The target is a PilN domain-containing protein from Enterobacterales, and the sequence used here may represent just one domain of it.

Target sequence: MWLTALDSDATNGLRLRGLSRSPAAITQFERRLAGMPALPRLRLAEVTQRDDGLYSFHLAAQWGRDG

The binder is a nanobody of 120 residues, numbered sequentially, as is the target, rather than by an antibody scheme.

Starting nanobody: QVKLQQSGGGLVQPGGSLRLSCAASESVSNVLAMGWYRQAPGNQRELVATIIHGGGTYYADSVKGRFTISRDNAKNTVYLQMNNLEPGDTAVYYCNLVAVTPPARLYEYWGQGTQVTVSS

Structure prediction before any mutation:
Amino acid sequence: MWLTALDSDATNGLRLRGLSRSPAAITQFERRLAGMPALPRLRLAEVTQRDDGLYSFHLAAQWGRDG
Amino acid sequence: QVKLQQSGGGLVQPGGSLRLSCAASESVSNVLAMGWYRQAPGNQRELVATIIHGGGTYYADSVKGRFTISRDNAKNTVYLQMNNLEPGDTAVYYCNLVAVTPPARLYEYWGQGTQVTVSS
């Protein structure tokens, strides 16, 4: 698993994009991030399997959301 | 190895102001967040403020409107401006940095702590 982008958006959001050979690795990474109080809760927004078999993923969150 | 060096803090009267600084010893790639925690004797460490990649900020309810977090990326430094201090703000303040390095390793770094004391 490796990250391909770290972005922000106009809503002061945080977005992580990456690739993985394993969906389980993506879920494990999401859980590690969720355990960090300094970060907003990053949720898996999208997972797409590419033609080459890799999983492209997108985690997204922002501060100030109800929840 | 990245080290976080804190400065500022000290003794101040209620209503006073202090500015905390936290400088990373080197540039850190893919910083997700920098922030400040505090711990008073007998209490658990609590998040005070954080600034995430792209500039979004969060403040604990107890400090909203009084504390401001800011970042100087050129100096690898985060600041906490603390205004209108109250005795309840007395604590050791810790700087924190969360980063992801290639391929996807998550790292967390802590400063050494600085005492803030608000007393008459």

The site on the target is largely nonpolar. It takes in the N-terminal stretch from M1 to S8, a strand carrying L14 and L16, a helix carrying F29, R32 and L33, the loop from M36 to P40, and W63 near the C-terminus. All three of the nanobody's CDR loops meet this surface, along with part of its framework. Every structure and effect described here is computed, not measured.

## Variant 1: L32E

Binder L32, in CDR1, rests against the target's L6 and L39. After L32E, the nanobody is predicted to bind far more loosely, and the starting design remains the current lead. The variant cannot be placed on the target with confidence, so its contacts are unknown. A carboxylate among leucines would give up its water without gaining a polar partner, which may explain the loss.

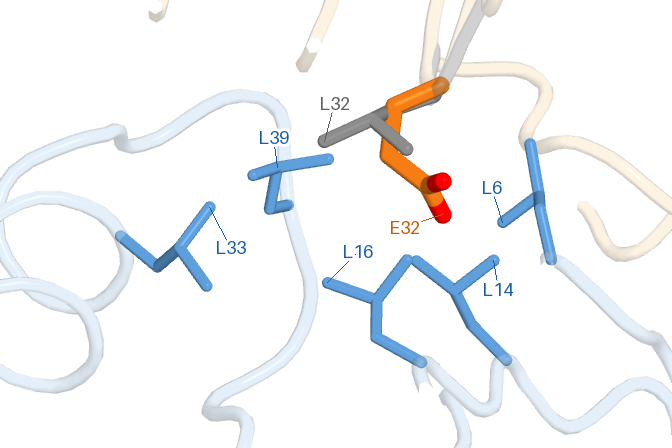
L32E is overlaid on the earlier design's pose near target L6, L14 and L39, with the old side chain gray, the new one orange and target residues blue. Here and below, any dashes link polar atoms that lie close in one sampled model; only those that persist from model to model count as bonds in the text.

## Variant 2: T57L and V100M

Binder T57, in CDR2, only grazes target W63, while V100, in CDR3, lies against target L3 and F29. When T57L and V100M enter the current lead together, predicted binding declines steeply, and neither is kept. No reliable pose emerges. Methionine may be too long for the space that valine fills, but the two replacements cannot be judged separately.

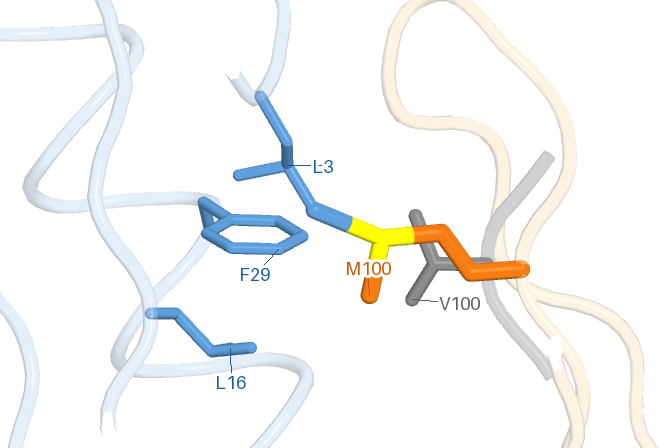
V100M is shown with target L3, L16 and F29.

## Variant 3: G54P

Binder G54, in CDR2, makes only glancing contact with target S8. Swapped into the current lead, G54P severely impairs predicted binding and is dropped. The variant's position on the target is uncertain. Glycine permits backbone angles that proline forbids, so a distorted CDR2 loop is a plausible cause.

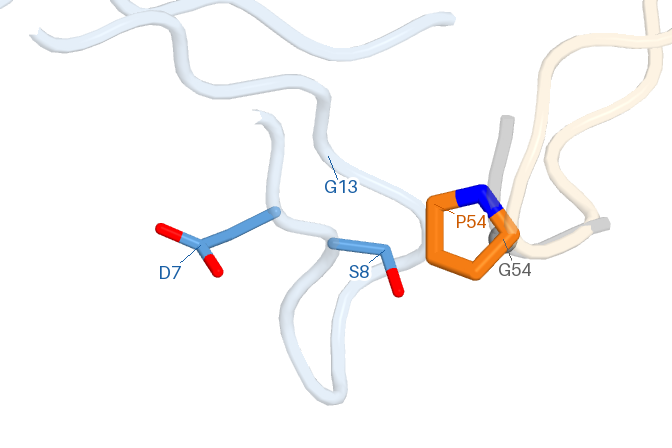
G54P is overlaid on the earlier design's pose beside target D7, S8 and G13.

## Variant 4: H53K

Binder H53, also in CDR2, touches target L6, D7 and L14. With H53K, the nanobody is expected to grip the target less well, and histidine stays. The lysine keeps L6 and makes a backbone hydrogen bond to target S8, but loses D7 and L14; elsewhere, binder L106 reaches target F29. No salt bridge to D7 appears, and a flexible chain probably covers this patch less effectively than a flat ring.

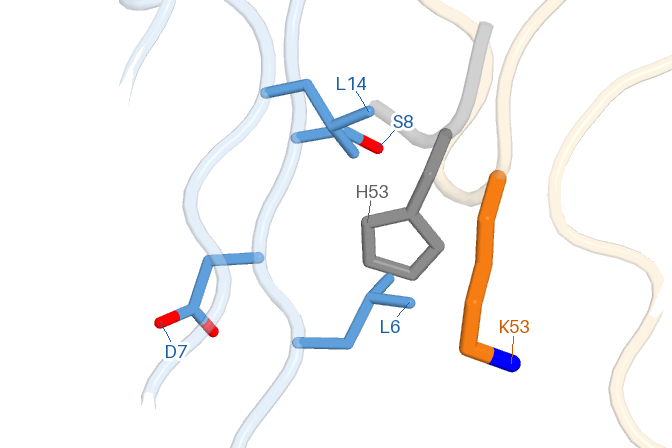
H53K is shown among target L6, D7, S8 and L14.

## Variant 5: L32G

This replacement removes the binder side chain that lies against target L6 and L39. Predicted binding goes down sharply with L32G, and the current lead is unchanged. There is no dependable pose to inspect. Since glycine adds neither charge nor bulk, the result suggests that leucine's nonpolar packing is valuable in itself, though added loop flexibility could contribute.

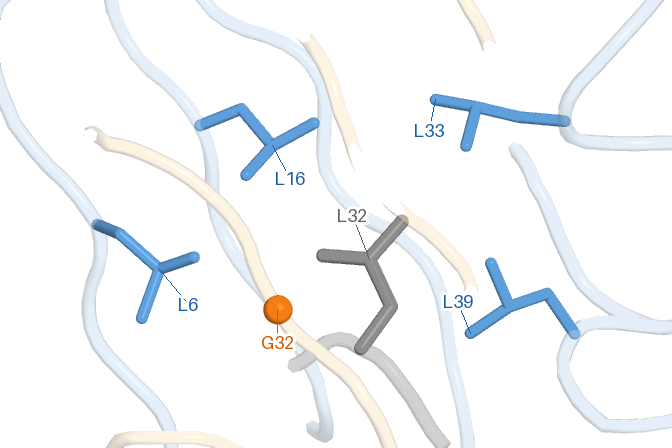
L32G is shown with target L6, L16, L33 and L39.

## Variant 6: L32F

Here an aromatic ring replaces the same binder leucine, next to target L6 and L39. The predicted affinity of L32F falls far below that of the current lead, which keeps leucine. Again the complex cannot be modelled with confidence. Hydrophobicity alone seems insufficient, and the rigid ring may be too large for the space.

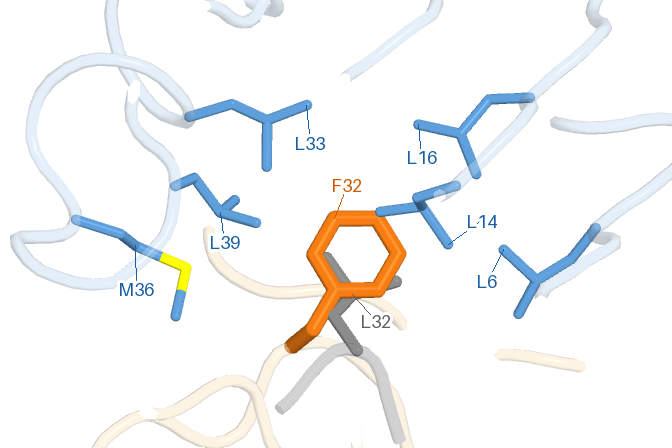
L32F is shown with target L6, L14, L16, L33, M36 and L39.

## Variant 7: Y58F

Binder Y58, in CDR2, leans on target W63. After Y58F, which removes only the hydroxyl, the nanobody is predicted to bind more loosely, so the replacement is set aside. Phenylalanine still touches W63, and the contacts do not explain the decline. A polar tip may simply suit this location better.

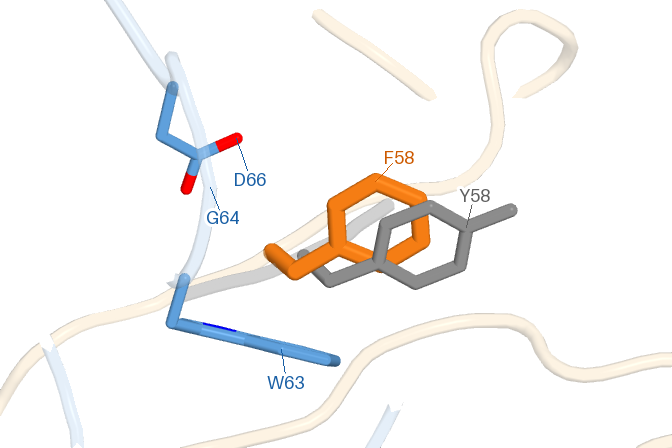
Y58F is shown beside target W63, G64 and D66.

## Variant 8: P103V

Binder P103, in CDR3, sits against target W2 and forms a backbone-to-backbone hydrogen bond with target L3. When P103V is introduced, predicted binding improves, and this variant becomes the current lead. The valine itself only brushes target M1 and W2. The backbone bond to L3 now comes from binder P102, and binder A104 gains contact with target L3 and F29. The benefit probably lies in letting the loop settle differently, with a neighbor tucked against the nonpolar surface.

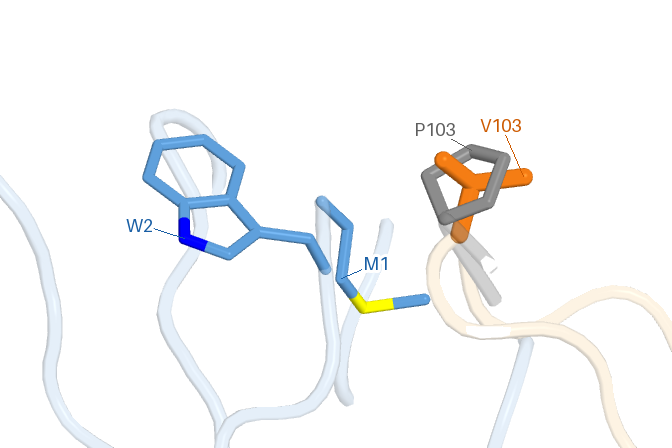
P103V is shown with target M1 and W2.

## Variant 9: Y58F and L106Y

Binder Y58 contacts target W63, and L106, in CDR3, lies across target F29, R32, L33 and M36. Swapped into the current lead, Y58F and L106Y greatly impair predicted binding, and both are discarded. No trustworthy pose is found. Y58F alone was a milder setback in the earlier design, so tyrosine at 106 may add to the harm by crowding the target helix, although it is not tested on its own.

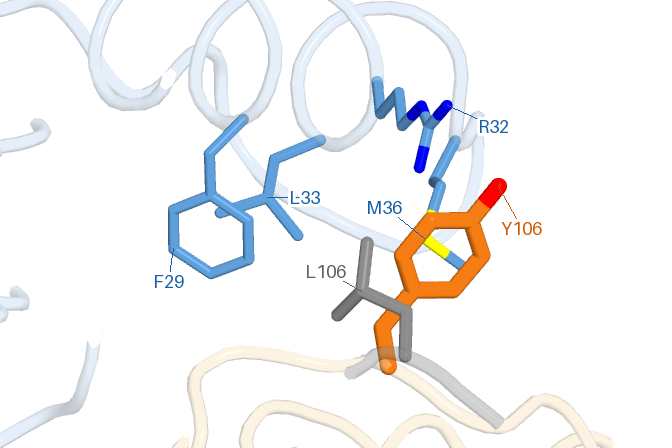
L106Y is shown against target F29, R32, L33 and M36.

## Variant 10: Y58R and P102T

Binder Y58 rests on target W63, while P102 supplies the backbone hydrogen bond to target L3. With Y58R and P102T, the nanobody is predicted to grip the target better, and both pass into the current lead. R58 keeps the W63 contact and also reaches target D66, while T102 preserves the backbone bond. Arginine can lie along an indole ring and offer its charge to a nearby acid, and threonine may relax the loop. Neither replacement can be credited alone.

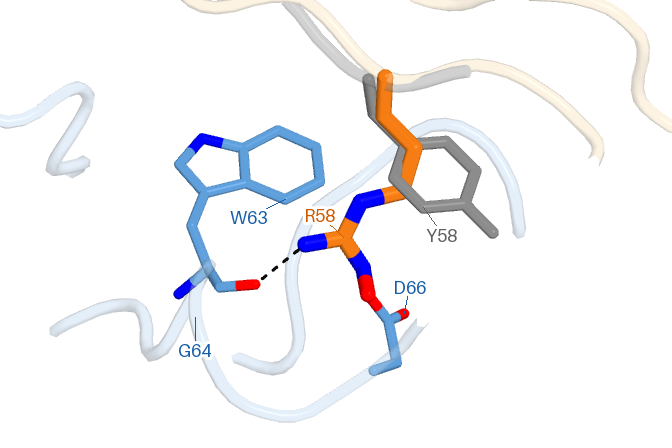
Y58R is shown beside target W63, G64 and D66.

## Variant 11: L32V

A shorter aliphatic side chain now replaces binder L32, the partner of target L6 and L39. Predicted binding goes down with L32V, though less drastically than with the earlier replacements here, and leucine is retained. Valine holds on to L39 and touches target L14, but loses L6. Taken together, the results at this position suggest a need for a nonpolar group of leucine's particular length and shape.

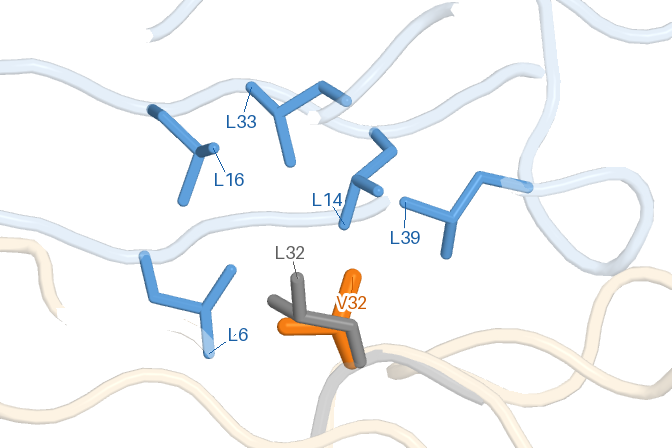
L32V is shown with target L6, L14, L16, L33 and L39.

## Variant 12: T50V and I52T

In the binder's CDR2, T50 hydrogen-bonds to the backbone of target A38 and touches both A38 and W63, while I52 lies against target P40 and W63. The predicted affinity with T50V and I52T is below that of the current lead, and neither is adopted. V50 keeps only its packing on A38, and T52 only P40, although binder V98 gains target L39. Losing the hydrogen bond and both contacts with W63 could account for the decline, in unknown proportions.

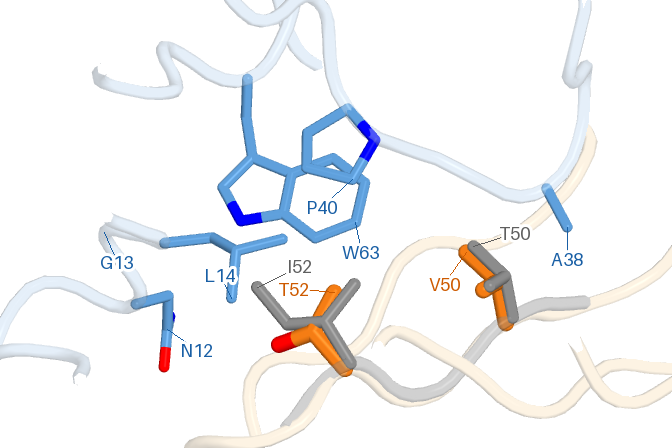
T50V and I52T are shown with target A38, P40, W63 and the stretch from N12 to L14.

## Variant 13: T50V and A104V

Binder T50 again gives up the hydroxyl facing target A38, this time alongside a replacement of A104, which touches target M1, L3 and F29. After T50V and A104V, the nanobody is expected to bind more loosely, and the current lead stands. V50 packs against both A38 and W63 but makes no hydrogen bond, and V104 adds target W2. Binder N30 picks up target L6, while binder E108 loses target M36. The missing hydrogen bond is common to both T50V variants, making it a reasonable suspect but not an isolated cause.

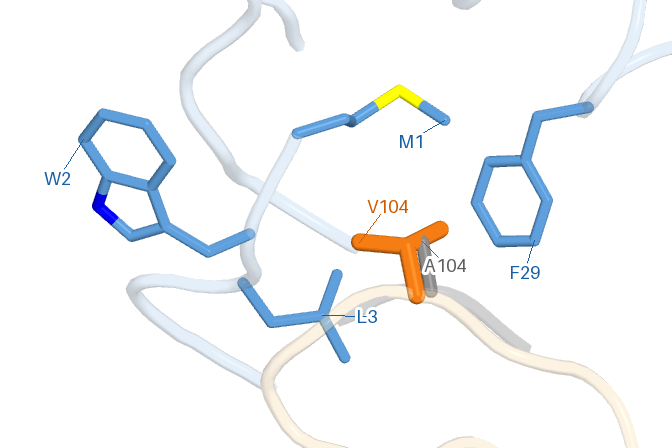
A104V is shown with target M1, W2, L3 and F29.

## Variant 14: T102D

Binder T102 engages target L3 through a backbone-to-backbone hydrogen bond. When T102D is introduced, predicted binding holds about steady, and the current lead keeps threonine. Aspartate makes the same bond. The position apparently works through its main chain, leaving room for a charged side chain.

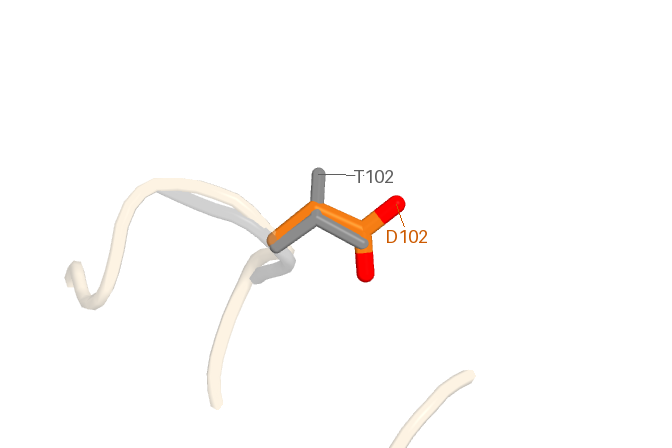
T102D is shown with no target residue close enough to be drawn.

## Variant 15: G56Y

Binder G56, in CDR2, makes a backbone hydrogen bond to target N12. Swapped into the current lead, G56Y leaves predicted binding essentially unaltered and is not carried forward. The tyrosine reaches target W63, but the N12 bond disappears and binder R58 loses its own contact with W63. The gain and the losses seem to cancel.

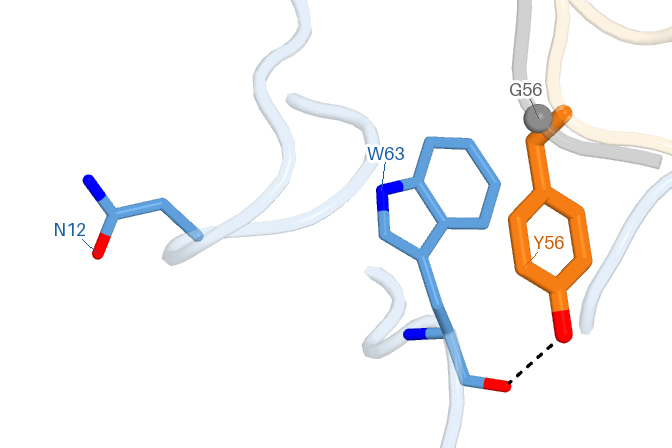
G56Y is shown with target N12 and W63.

## Variant 16: N96V

Binder N96, at the base of CDR3, scarcely reaches target A38. With N96V, the nanobody is expected to grip the target better, and the variant becomes the current lead. Valine packs against target P37. Around it, binder Y37 gains packing on target A38, and binder V98 gains target P37 and L39. Exchanging a polar amide for a compact nonpolar group probably lets this target loop seat more closely.

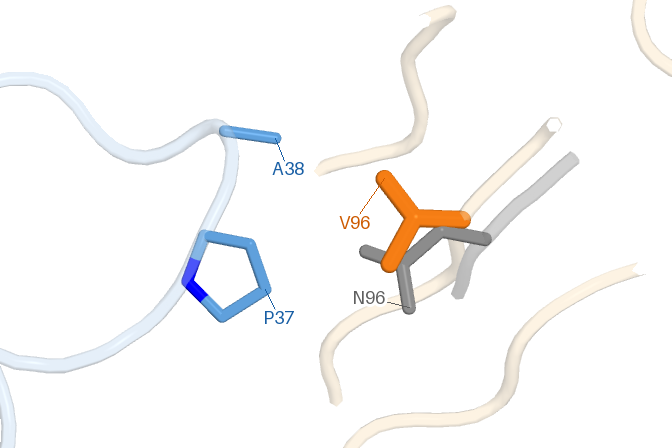
N96V is shown with target P37 and A38.

## Variant 17: V96F

Binder V96, which rests on target P37, is enlarged to phenylalanine. Predicted binding goes down with V96F, so valine stays. The ring contacts target A38 instead of P37. Binder A33 loses A38, and binder Y37 loses both its packing on P37 and its hydrogen bond to the A38 backbone. The extra bulk appears to push the target loop away from its other partners.

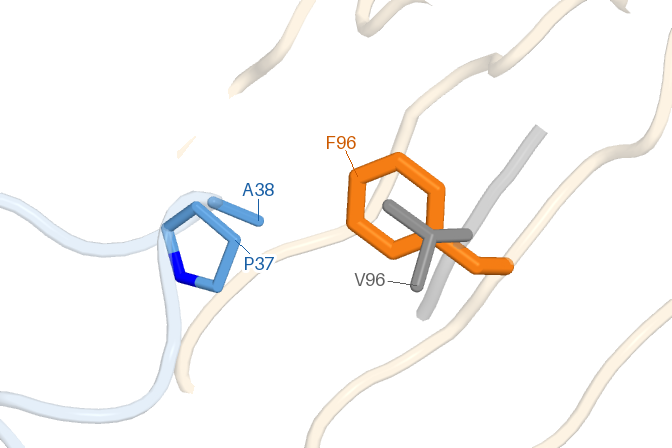
V96F is shown with target P37 and A38.

## Variant 18: R58Y and E108A

Binder R58 touches target W63, and E108, in CDR3, lies against target M36 and P37. With R58Y and E108A, predicted affinity drops far below that of the current lead, and neither is kept. The pose is too uncertain to interpret. Tyrosine at 58 was compatible with a defined complex in earlier designs, which casts some suspicion on trimming E108, but the effects are not separated.

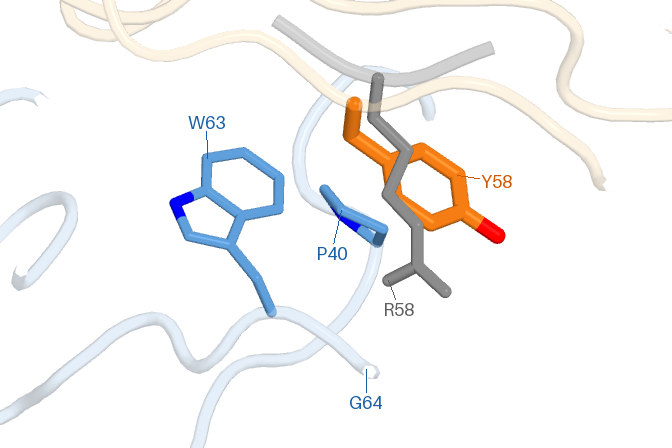
R58Y is shown with target P40, W63 and G64.

## What the target favors

The best design overall is variant 16, which carries Y58R, N96V, P102T and P103V. It is predicted to bind far better than the starting nanobody, and its interface is modelled with confidence.

Final nanobody: QVKLQQSGGGLVQPGGSLRLSCAASESVSNVLAMGWYRQAPGNQRELVATIIHGGGTRYADSVKGRFTISRDNAKNTVYLQMNNLEPGDTAVYYCVLVAVTTVARLYEYWGQGTQVTVSS

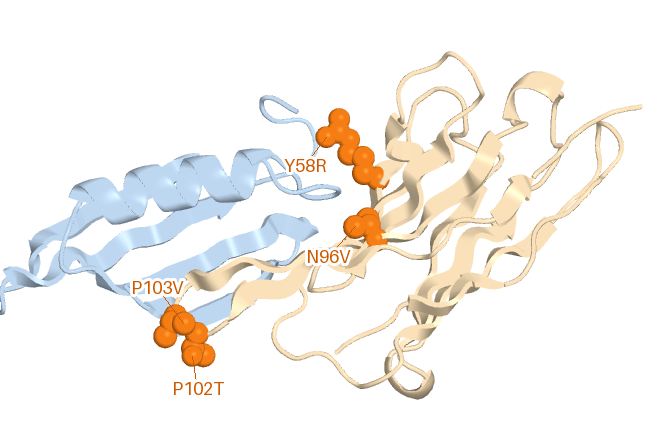
The whole final complex is shown with the target pale blue, the binder pale orange and the side chains that differ from the start as orange spheres.

The predictions favor closely fitted nonpolar side chains over sheer bulk. Binder position 32 prefers leucine against target L6 and L39. Position 96 prefers a compact valine against target P37, working with binder Y37 and V98 to hold the surrounding loop. Binder V100, A104 and L106 cover the patch formed by target L3, F29 and the adjoining helix. Enlarging any of these three fares poorly, though each is tested only in a pair.

Polar groups are favored where they have a partner, as with the hydroxyls of binder Y37 and T50 at the backbone of target A38. Binder 102 bonds to target L3 through its main chain and accepts threonine or aspartate, while 103 does better as valine than as proline. In CDR2, histidine is preferred to lysine at 53. Isoleucine at 52 and arginine at 58 flank target W63, and they are worth retaining along with E108, although the evidence for all three comes from paired replacements.

The predictions argue against charge, a shortened side chain or an aromatic ring at binder 32, proline at 54, phenylalanine at 58 or 96, and replacements that cost the hydrogen bonds to the target's A38 backbone.